Side-chain replacements in a minibinder for a pyrophosphokinase

The target is 2-amino-4-hydroxy-6-hydroxymethyldihydropteridine pyrophosphokinase from Betaproteobacteria.

Target sequence: MRDPVTAYVALGANLGDALQTVLLALDALAMLPGTRVTGRSRLYRTAPYEAQGPDFINAVAQIETRLSAPALLDALQALEQLAGRQRPYVNAPRTLDLDLLIYGQASMSSPRLTLPHPRWHERAFVLRPLADLAPGWVTAEDWARVADQTIGVLPEPPP

Starting binder sequence: QEIDFKDYNGPVLLFDAENLDKVTIYAGLKSVKAAEVKGSEDFIQVEVEDEDGNPVLALLRKKR

In silico complex, binder last:
């Protein structure tokens, strides 16, 4: 059995009850074998690109997992189906999007998987929730790059 | 608690219980009795046996 690795997963949804979808997906991550959620960012709202469709709800989860990086990627793809709904066509809006951002100290590039994720440094909706959990991963250059991207944090639900 | 999944036909994530290296998605989970490993309001993880008798962990979404 593999030793646990700390990993970070980005979550996003903008269809149906997007808030509930993200919350459900966070709970689903905690149910993966060999895996526990060790941190949950605040929830963020962003406008869709080119102002079409509902707002996105975004978050990042910190997990400890015994899954290998390829197995975790497979599990995340399967969780998109289990916690979301099937995506019927190429232009269909996303129901749930789960991305593996960081897996321990791994650095790799393959047809299926690039770690760290190649574009997360370009998006406020990843950087802001990631910084809630692991501010050391986000540099001053990263903040400057996304400074003009509009993003709002959702209020925390009451206890 | 043992759970009968005879008629379950939703998505199932399957993991090799001993090394967690393999993940498979099936449509449905046929004809197995299973022991709950852990559960939440919306999800259940169970242990089942595959066709060769090897232990497999399955993660399913509960019906509402």
């Amino acid at each position: 059995m593999r030793d646990p690795v700390t990993a970070y997963v980005a979550l996003g949804a903008n269809l149906g009850d997007a808030l509930q979808t993200v919350l459900l997906a966070l709970d689903a991550l905690a149910m993966l074998p060999g895996t526990r959620v060790t941190g949950r960012s605040r929830l963020y709202r962003t406008a869709p690109y080119e102002a079409q469709g509902p707002d996105f709800i975004n978050a990042v989860a910190q997990i400890e997992t015994r899954l290998s990086a390829p197995a975790l990627l497979d599990a995340l793809q399967a969780l998109e189906q289990l916690a979301g709904r099937q995506r019927p066509y190429v232009n269909a809006p996303r129901t749930l999007d789960l991305d593996l951002l960081i897996y321990g100290q791994a650095s790799m590039s393959s047809p299926r998987l690039t770690l760290p994720h190649p574009r997360w440094h370009e998006r406020a909706f990843v950087l802001r929730p990631l910084a809630d959990l692991a501010p050391g991963w986000v540099t001053a250059e990263d903040w400057a790059r996304v400074a003009d991207q509009t993003i709002g944090v959702l209020p925390e639900p009451p206890p | 608690q043992e759970i009968d999944f005879k008629d379950y036909n939703g998505p199932v994530l399957l993991f090799d219980a001993e090394n967690l290296d393999k993940v498979t998605i099936y449509a449905g989970l046929k004809s197995v009795k299973a022991a709950e490993v852990k559960g939440s309001e919306d999800f259940i993880q169970v242990e089942v046996e595959d066709e060769d008798g090897n232990p497999v962990l399955a993660l399913l979404r509960k019906k509402r």

All structures and binding effects described here are computed, and none has been measured.

The first mutant makes two replacements in the binder, Phe15→Val and Asp42→Ile. Phe15, on strand 2, rests against target Pro33, Leu67 and Ala75, while loop residue Asp42 touches target Leu24. What the pair produces is weaker predicted binding. No reliable bound arrangement emerges. Valine may be too small to replace the ring, but either change could be responsible.

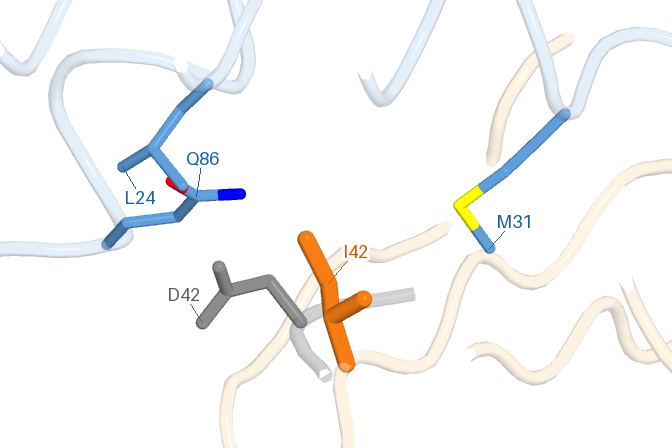
Asp42→Ile with target Leu24, Met31 and Gln86, showing the old side chain in gray, the new one in orange and target residues in blue. Throughout, dashed lines are the polar contacts of just the one model drawn; a bond that most other predictions lack is treated as absent in the text.

The next mutant combines Glu18→Asp, Leu20→Phe and Asp21→His in one binder loop. Glu18 grazes target Met1, Leu20 lies against target Pro33 and Leu67, and Asp21 forms a salt bridge with target Arg2. Binding holds about steady in the model, so the starting design is kept. Phe20 extends its contacts to target Gly34 and Arg66, while His21 gives up the salt bridge. The gain and loss may cancel.

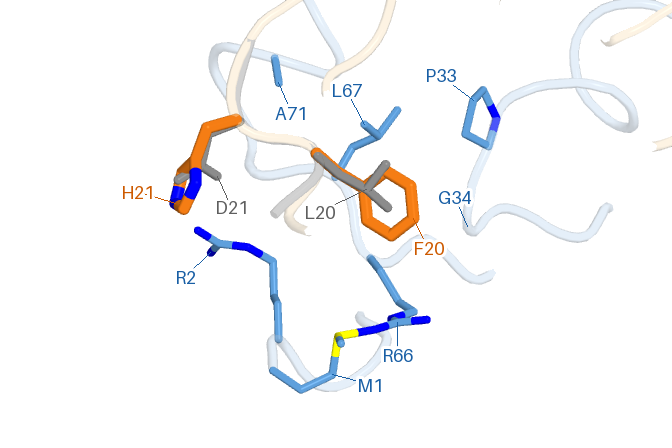
Leu20→Phe and Asp21→His near target Arg2, Pro33, Gly34, Arg66 and Leu67.

Phe15→Val is now paired with Leu57→Pro on strand 7. Both original residues touch target Pro33, and Phe15 also reaches target Leu67 and Ala75. With these replacements, the binder is predicted to grip the target worse. Its placement is uncertain. Proline lacks the backbone NH that strands use for pairing, which could compound the loss of the ring.

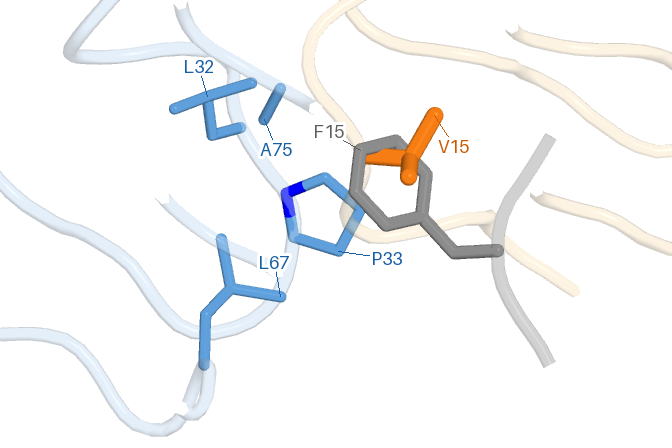
Phe15→Val, overlaid on the earlier pose, with target Leu32, Pro33, Leu67 and Ala75.

Gly39→Trp changes a strand 5 residue that only brushes target Met31. The predicted effect on binding, judged against the best design so far, is a reduction. There are no dependable new contacts to inspect, but a glycine this near the target may leave little room for a side chain.

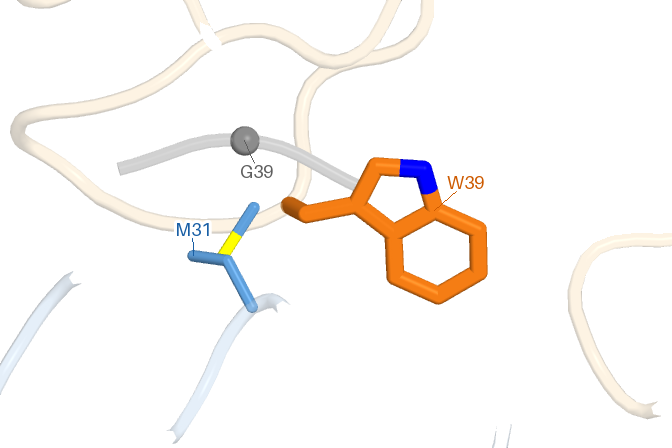
Gly39→Trp beside target Met31.

Leu59→Trp enlarges a strand 7 side chain that sits against target Met31, Leu32 and Leu82. This produces weaker binding in the prediction. The model finds no convincing fit. Tryptophan is hydrophobic like this patch, so its size and shape are the likelier problem.

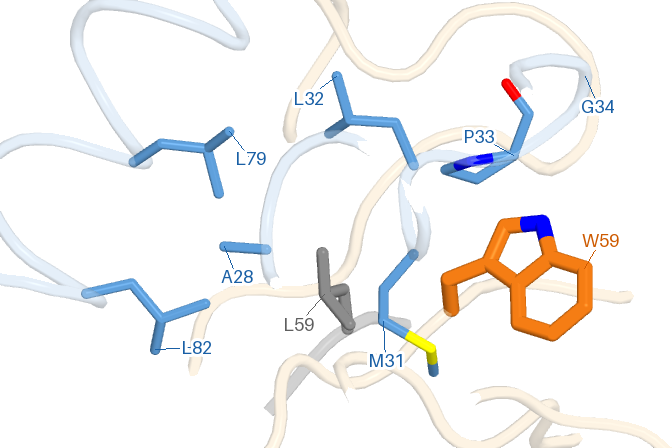
Leu59→Trp, overlaid on the earlier pose, among target residues including Met31, Leu32, Leu79 and Leu82.

Asp42→Val is tried alone, at the loop position touching target Leu24. Modelled binding drops, and the bound arrangement becomes uncertain. Valine, like the earlier isoleucine, is nonpolar and branches close to the backbone. The loop may need a polar residue better suited to turns.

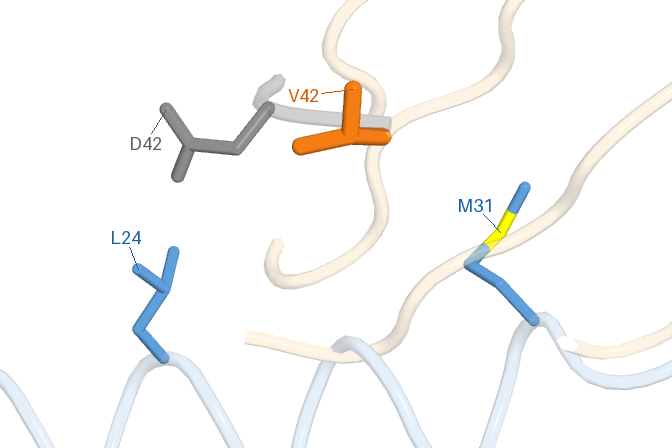
Asp42→Val, overlaid on the earlier pose, with target Leu24 and Met31.

Gln45→Ser and Arg61→Met alter strands 6 and 7. Gln45 hydrogen-bonds to the backbone of target Met31 and touches target Pro33, while Arg61 lies against target Leu82 and bonds to its backbone. This binder is expected to hold the target less well. Its contacts cannot be assigned with confidence, but serine is probably too short for the first bond, and methionine's side chain cannot donate the second.

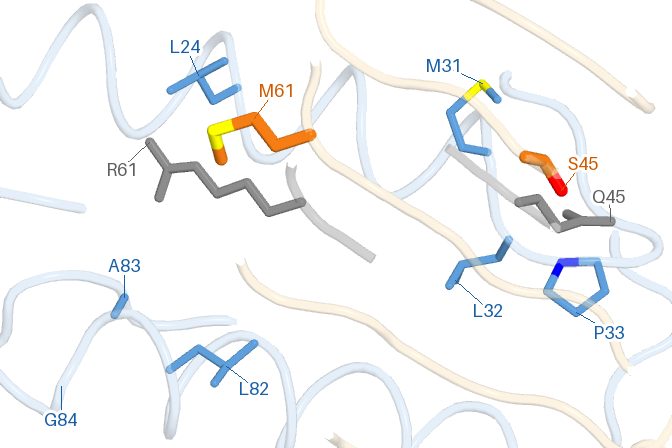
Gln45→Ser and Arg61→Met near target Met31, Pro33 and Leu82.

Asn9→Glu puts a negative charge on a loop residue with no consistent target contact. The predicted effect on binding is an improvement, and this becomes the best design so far. Glu9 only skims target Leu82, so the contacts do not explain the gain.

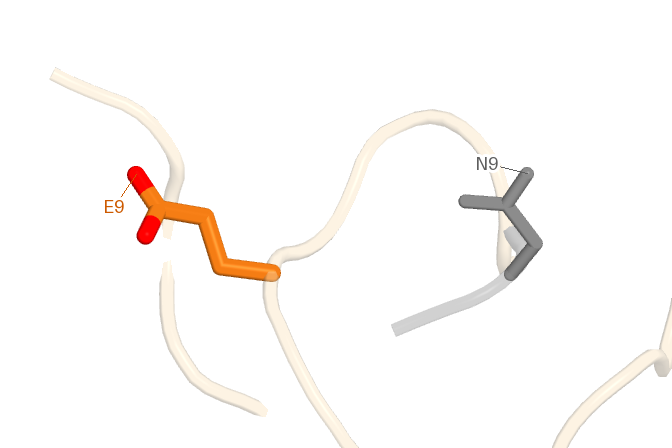
Asn9→Glu, with the old binder overlaid on the new pose and no target residue near enough to draw.

With Glu9 carried forward, Ile44→Tyr changes a strand 6 residue in marginal contact with target Met31. What it produces is weaker predicted binding. Tyr44 engages that methionine no further, and binder Arg61 loses its packing against target Leu82. The larger ring may shift the binder's sheet.

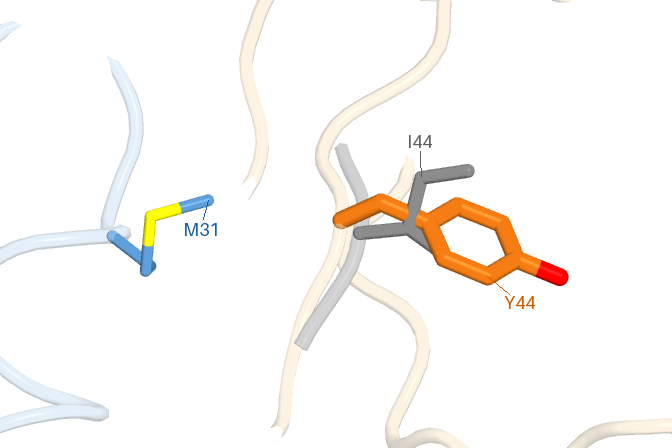
Ile44→Tyr beside target Met31.

Phe15→Arg and Leu59→Thr are tried together. Phe15 covers target Pro33, Leu67 and Ala75, and Leu59 now touches target Met31 and Leu82. Binding falls sharply in the model, which offers no trustworthy complex. Placing a charged residue and a small polar one against hydrophobic surface is probably costly, though their shares cannot be separated.

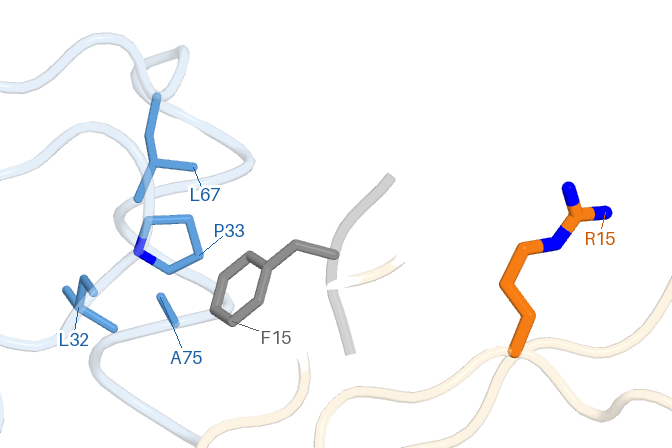
Phe15→Arg, overlaid on the earlier pose, with target Leu32, Pro33, Leu67 and Ala75.

Another mutant carries Leu13→Phe, Lys38→Arg and Asp42→Ala. Leu13, on strand 2, meets Ala78, Leu79 and Leu82 of a target helix. Lys38, on strand 5, bonds to the backbone of target Ala30 and lies against target Met31. Asp42 touches target Leu24 and sits near the like charge of target Asp27. The predicted grip is far worse, with no clear bound position. A ring at position 13 may crowd the helix, but any of the three could contribute.

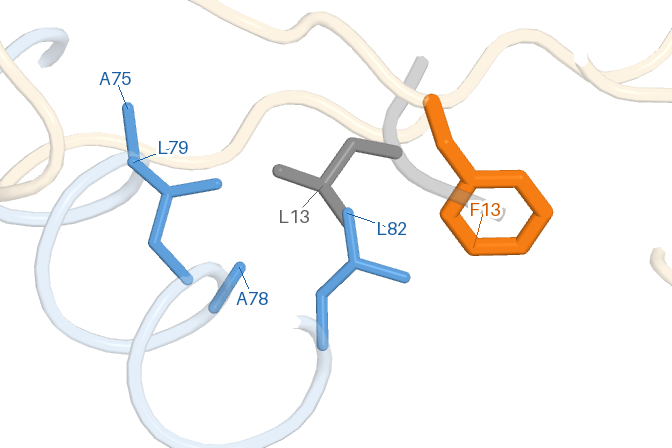
Leu13→Phe, overlaid on the earlier pose, with target Ala75, Ala78, Leu79 and Leu82.

Ile3→Val, Lys6→Ser and Leu13→Ile come next. Ile3 on strand 1 and Lys6 in a loop have no regular target contact, whereas Leu13 meets target Ala78, Leu79 and Leu82. The predicted effect on binding is a large improvement, and all three are carried forward. Ile13 keeps the same partners, while the backbone of binder Leu20 gains hydrogen bonds to target Arg2 and the backbone of target Ser68. The binder may sit more snugly, even though its Arg61 now approaches the like charge of target Arg85. No single replacement can be credited.

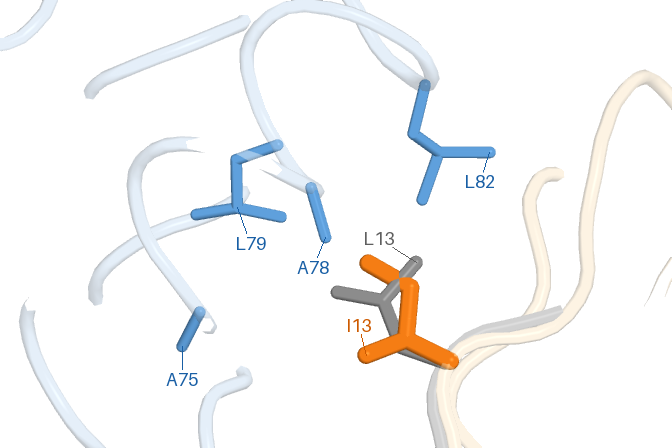
Leu13→Ile with target Ala75, Ala78, Leu79 and Leu82.

The following mutant combines Glu18→Asp, Asp21→Ala and Phe43→Tyr. Glu18 grazes target Met1, Asp21 pairs with target Arg2, and Phe43 on strand 6 nestles among target Leu24, Asp27, Ala28, Met31 and Leu82. Together they produce much weaker predicted binding. No dependable complex results. Alanine cannot keep the salt bridge, but the earlier His21 mutant also lost it without an overall penalty, so burying tyrosine's hydroxyl is a plausible, unproven cause.

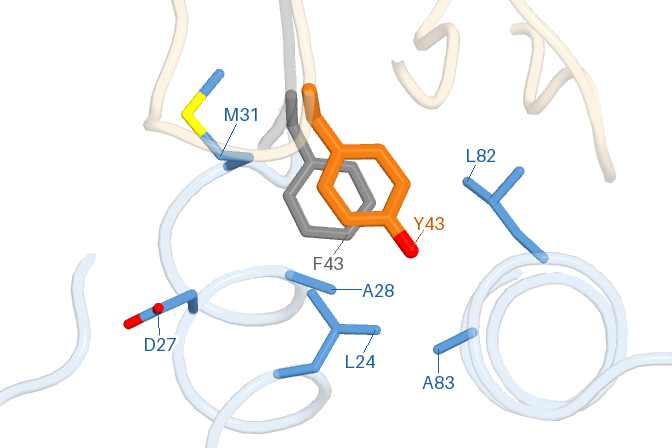
Phe43→Tyr, overlaid on the earlier pose, near target Leu24, Asp27, Ala28, Met31 and Leu82.

Ile44→Ala shortens the strand 6 residue that brushes target Met31. Computed binding drops, although Ala44 retains that faint contact. Since both a larger and a smaller residue fare worse, isoleucine probably supports the binder's own fold.

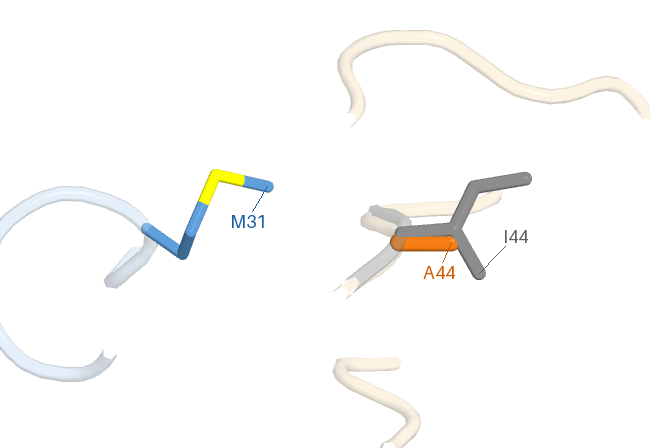
Ile44→Ala beside target Met31.

Asn19→Ala and Asp42→Asn alter two loops. Asn19 bonds through its backbone to target Arg2, and Asp42 touches target Leu24 close to target Asp27. With this pair, the binder is predicted to grip better, and it becomes the best design so far. Ala19 keeps the backbone bond. Asn42 still touches the leucine and now hydrogen-bonds to target Asp27 through both side chain and backbone. Elsewhere, binder Asp21 gains a bond to target Ser68, and binder Phe43 loses its packing with target Leu82. Exchanging charge repulsion for hydrogen bonds is the likely benefit, though Asn42 is not tested alone.

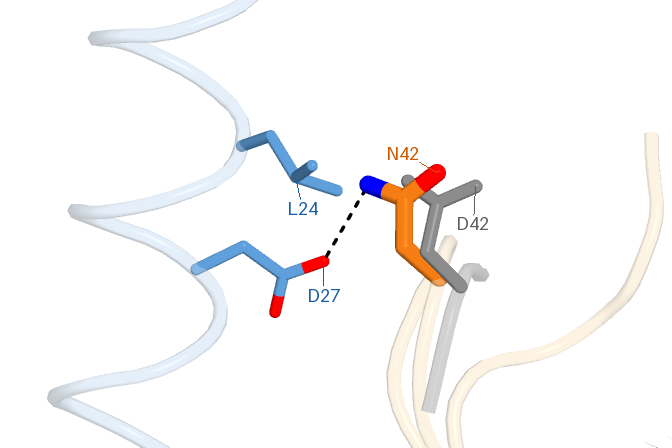
Asp42→Asn with target Leu24 and Asp27.

Lys22→Val changes a strand 3 residue that only just reaches target Ala71. Against the best design so far, the effect is a large reduction in predicted binding. Val22 settles against target Asp74 and Ala75, but binder Phe15 loses target Leu32, and binder Leu20 loses both its contact with target Pro33 and its bond to target Arg2. The new contact seems to displace more useful ones.

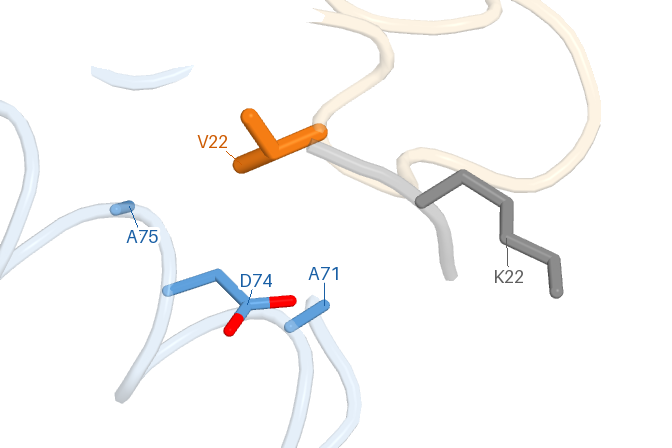
Lys22→Val with target Ala71, Asp74 and Ala75.

Lys38→Trp replaces the side chain that bonds to the backbone of target Ala30 and lies along target Met31. What it produces is much weaker modelled binding. Trp38 keeps the methionine contact but loses the hydrogen bond, suggesting that lysine's flexible reach and polar tip matter more than added bulk.

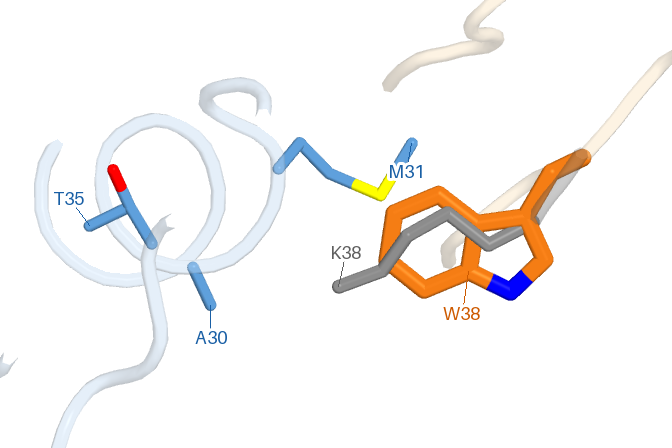
Lys38→Trp with target Ala30, Met31 and Thr35.

Ala35→Pro and Gly39→Gln are tried on strand 5, where Ala35 has no lasting target contact and Gly39 skims target Met31. Predicted binding falls steeply. Neither new residue adds a contact, and hydrogen bonds disappear between binder Lys38 and target Ala30 and between binder Asp21 and target Ser68. Proline may distort the strand, and glutamine, like tryptophan before it, may not fit at position 39.

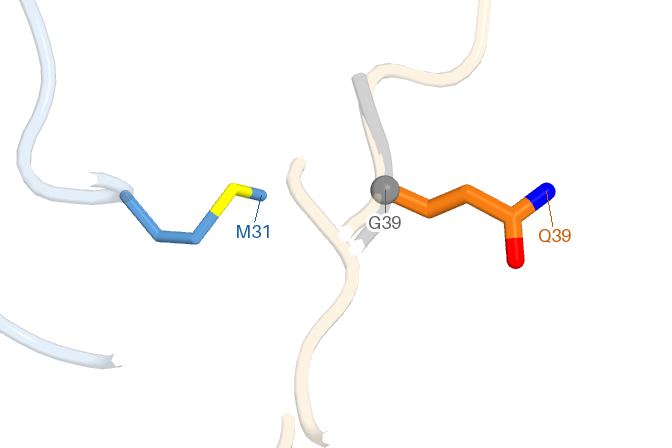
Gly39→Gln beside target Met31.

Phe5→Leu, Lys22→Val and Val37→Ile make up another mutant. Phe5 in a loop and Val37 on strand 5 have no consistent target partners, while Lys22 grazes target Ala71. This binder is predicted to grip far worse. Val22 again meets target Asp74 and Ala75, and binder Phe43 and Leu59 regain target Leu82. However, binder Phe15 loses target Leu32 and Leu67, and binder Leu20 loses its bond to target Arg2. The resemblance to Lys22→Val alone points to valine as the main cause.

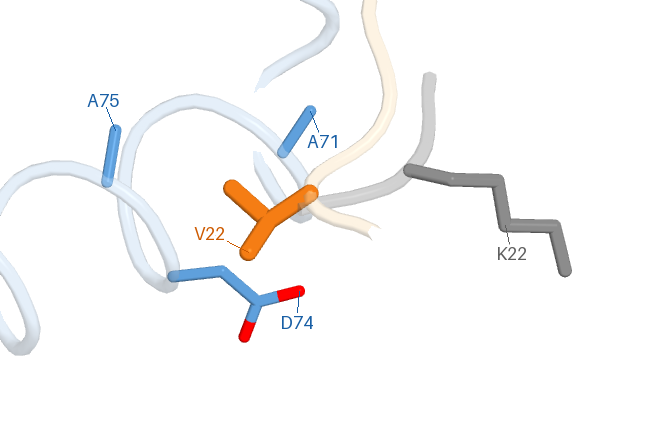
Lys22→Val in the triple mutant, with target Ala71, Asp74 and Ala75.

The best design overall carries Ile3→Val, Lys6→Ser, Asn9→Glu, Leu13→Ile, Asn19→Ala and Asp42→Asn. It is predicted to bind far better than the starting design, and its interface is modelled with confidence.

Final binder sequence: QEVDFSDYEGPVILFDAEALDKVTIYAGLKSVKAAEVKGSENFIQVEVEDEDGNPVLALLRKKR

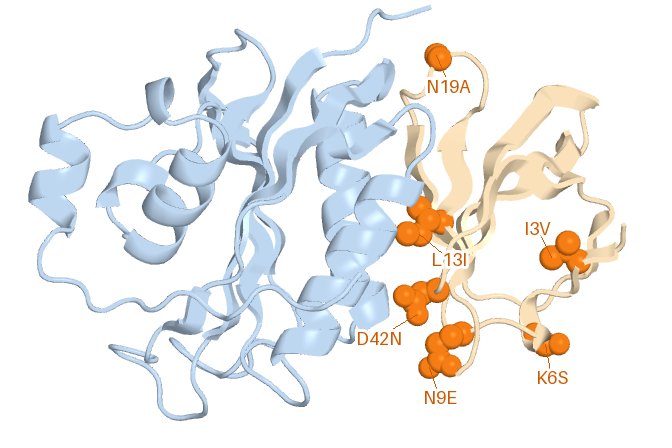
The whole final complex, with the target in pale blue, the binder in pale orange and side chains that differ from the start as orange spheres.

For this target, the predictions favor a sheet of closely fitted hydrophobic side chains. Binder Pro11, Ile13, Val23 and Ile25 line the target helix spanning Ala71 to Leu82. Binder Phe15, Leu20 and Leu57 gather around target Pro33, while binder Phe43 and Leu59 cover target Met31. The preferred choices are medium aliphatic residues at binder positions 13 and 59 and phenylalanine at 15 and 43, although much of that evidence comes from combined replacements.

Around this patch, the predictions favor hydrogen bonds. Binder Lys38 and Gln45 supply long polar side chains that reach the target backbone, and binder Ser40 and Asn42 offer neutral partners to target Asp27. The binder loop from Ala19 to Asp21 holds target Arg2 and Ser68, largely through its backbone. Binder Glu9, Lys22, Gly39 and Ile44 are also favored despite making little contact.

The binder changes to avoid, on these predictions, are tryptophan at 38, 39 or 59, valine at 22 or 42, and tyrosine or alanine at 44. With less certainty, the same goes for proline within the strands and for charged or polar groups facing the target's hydrophobic patch.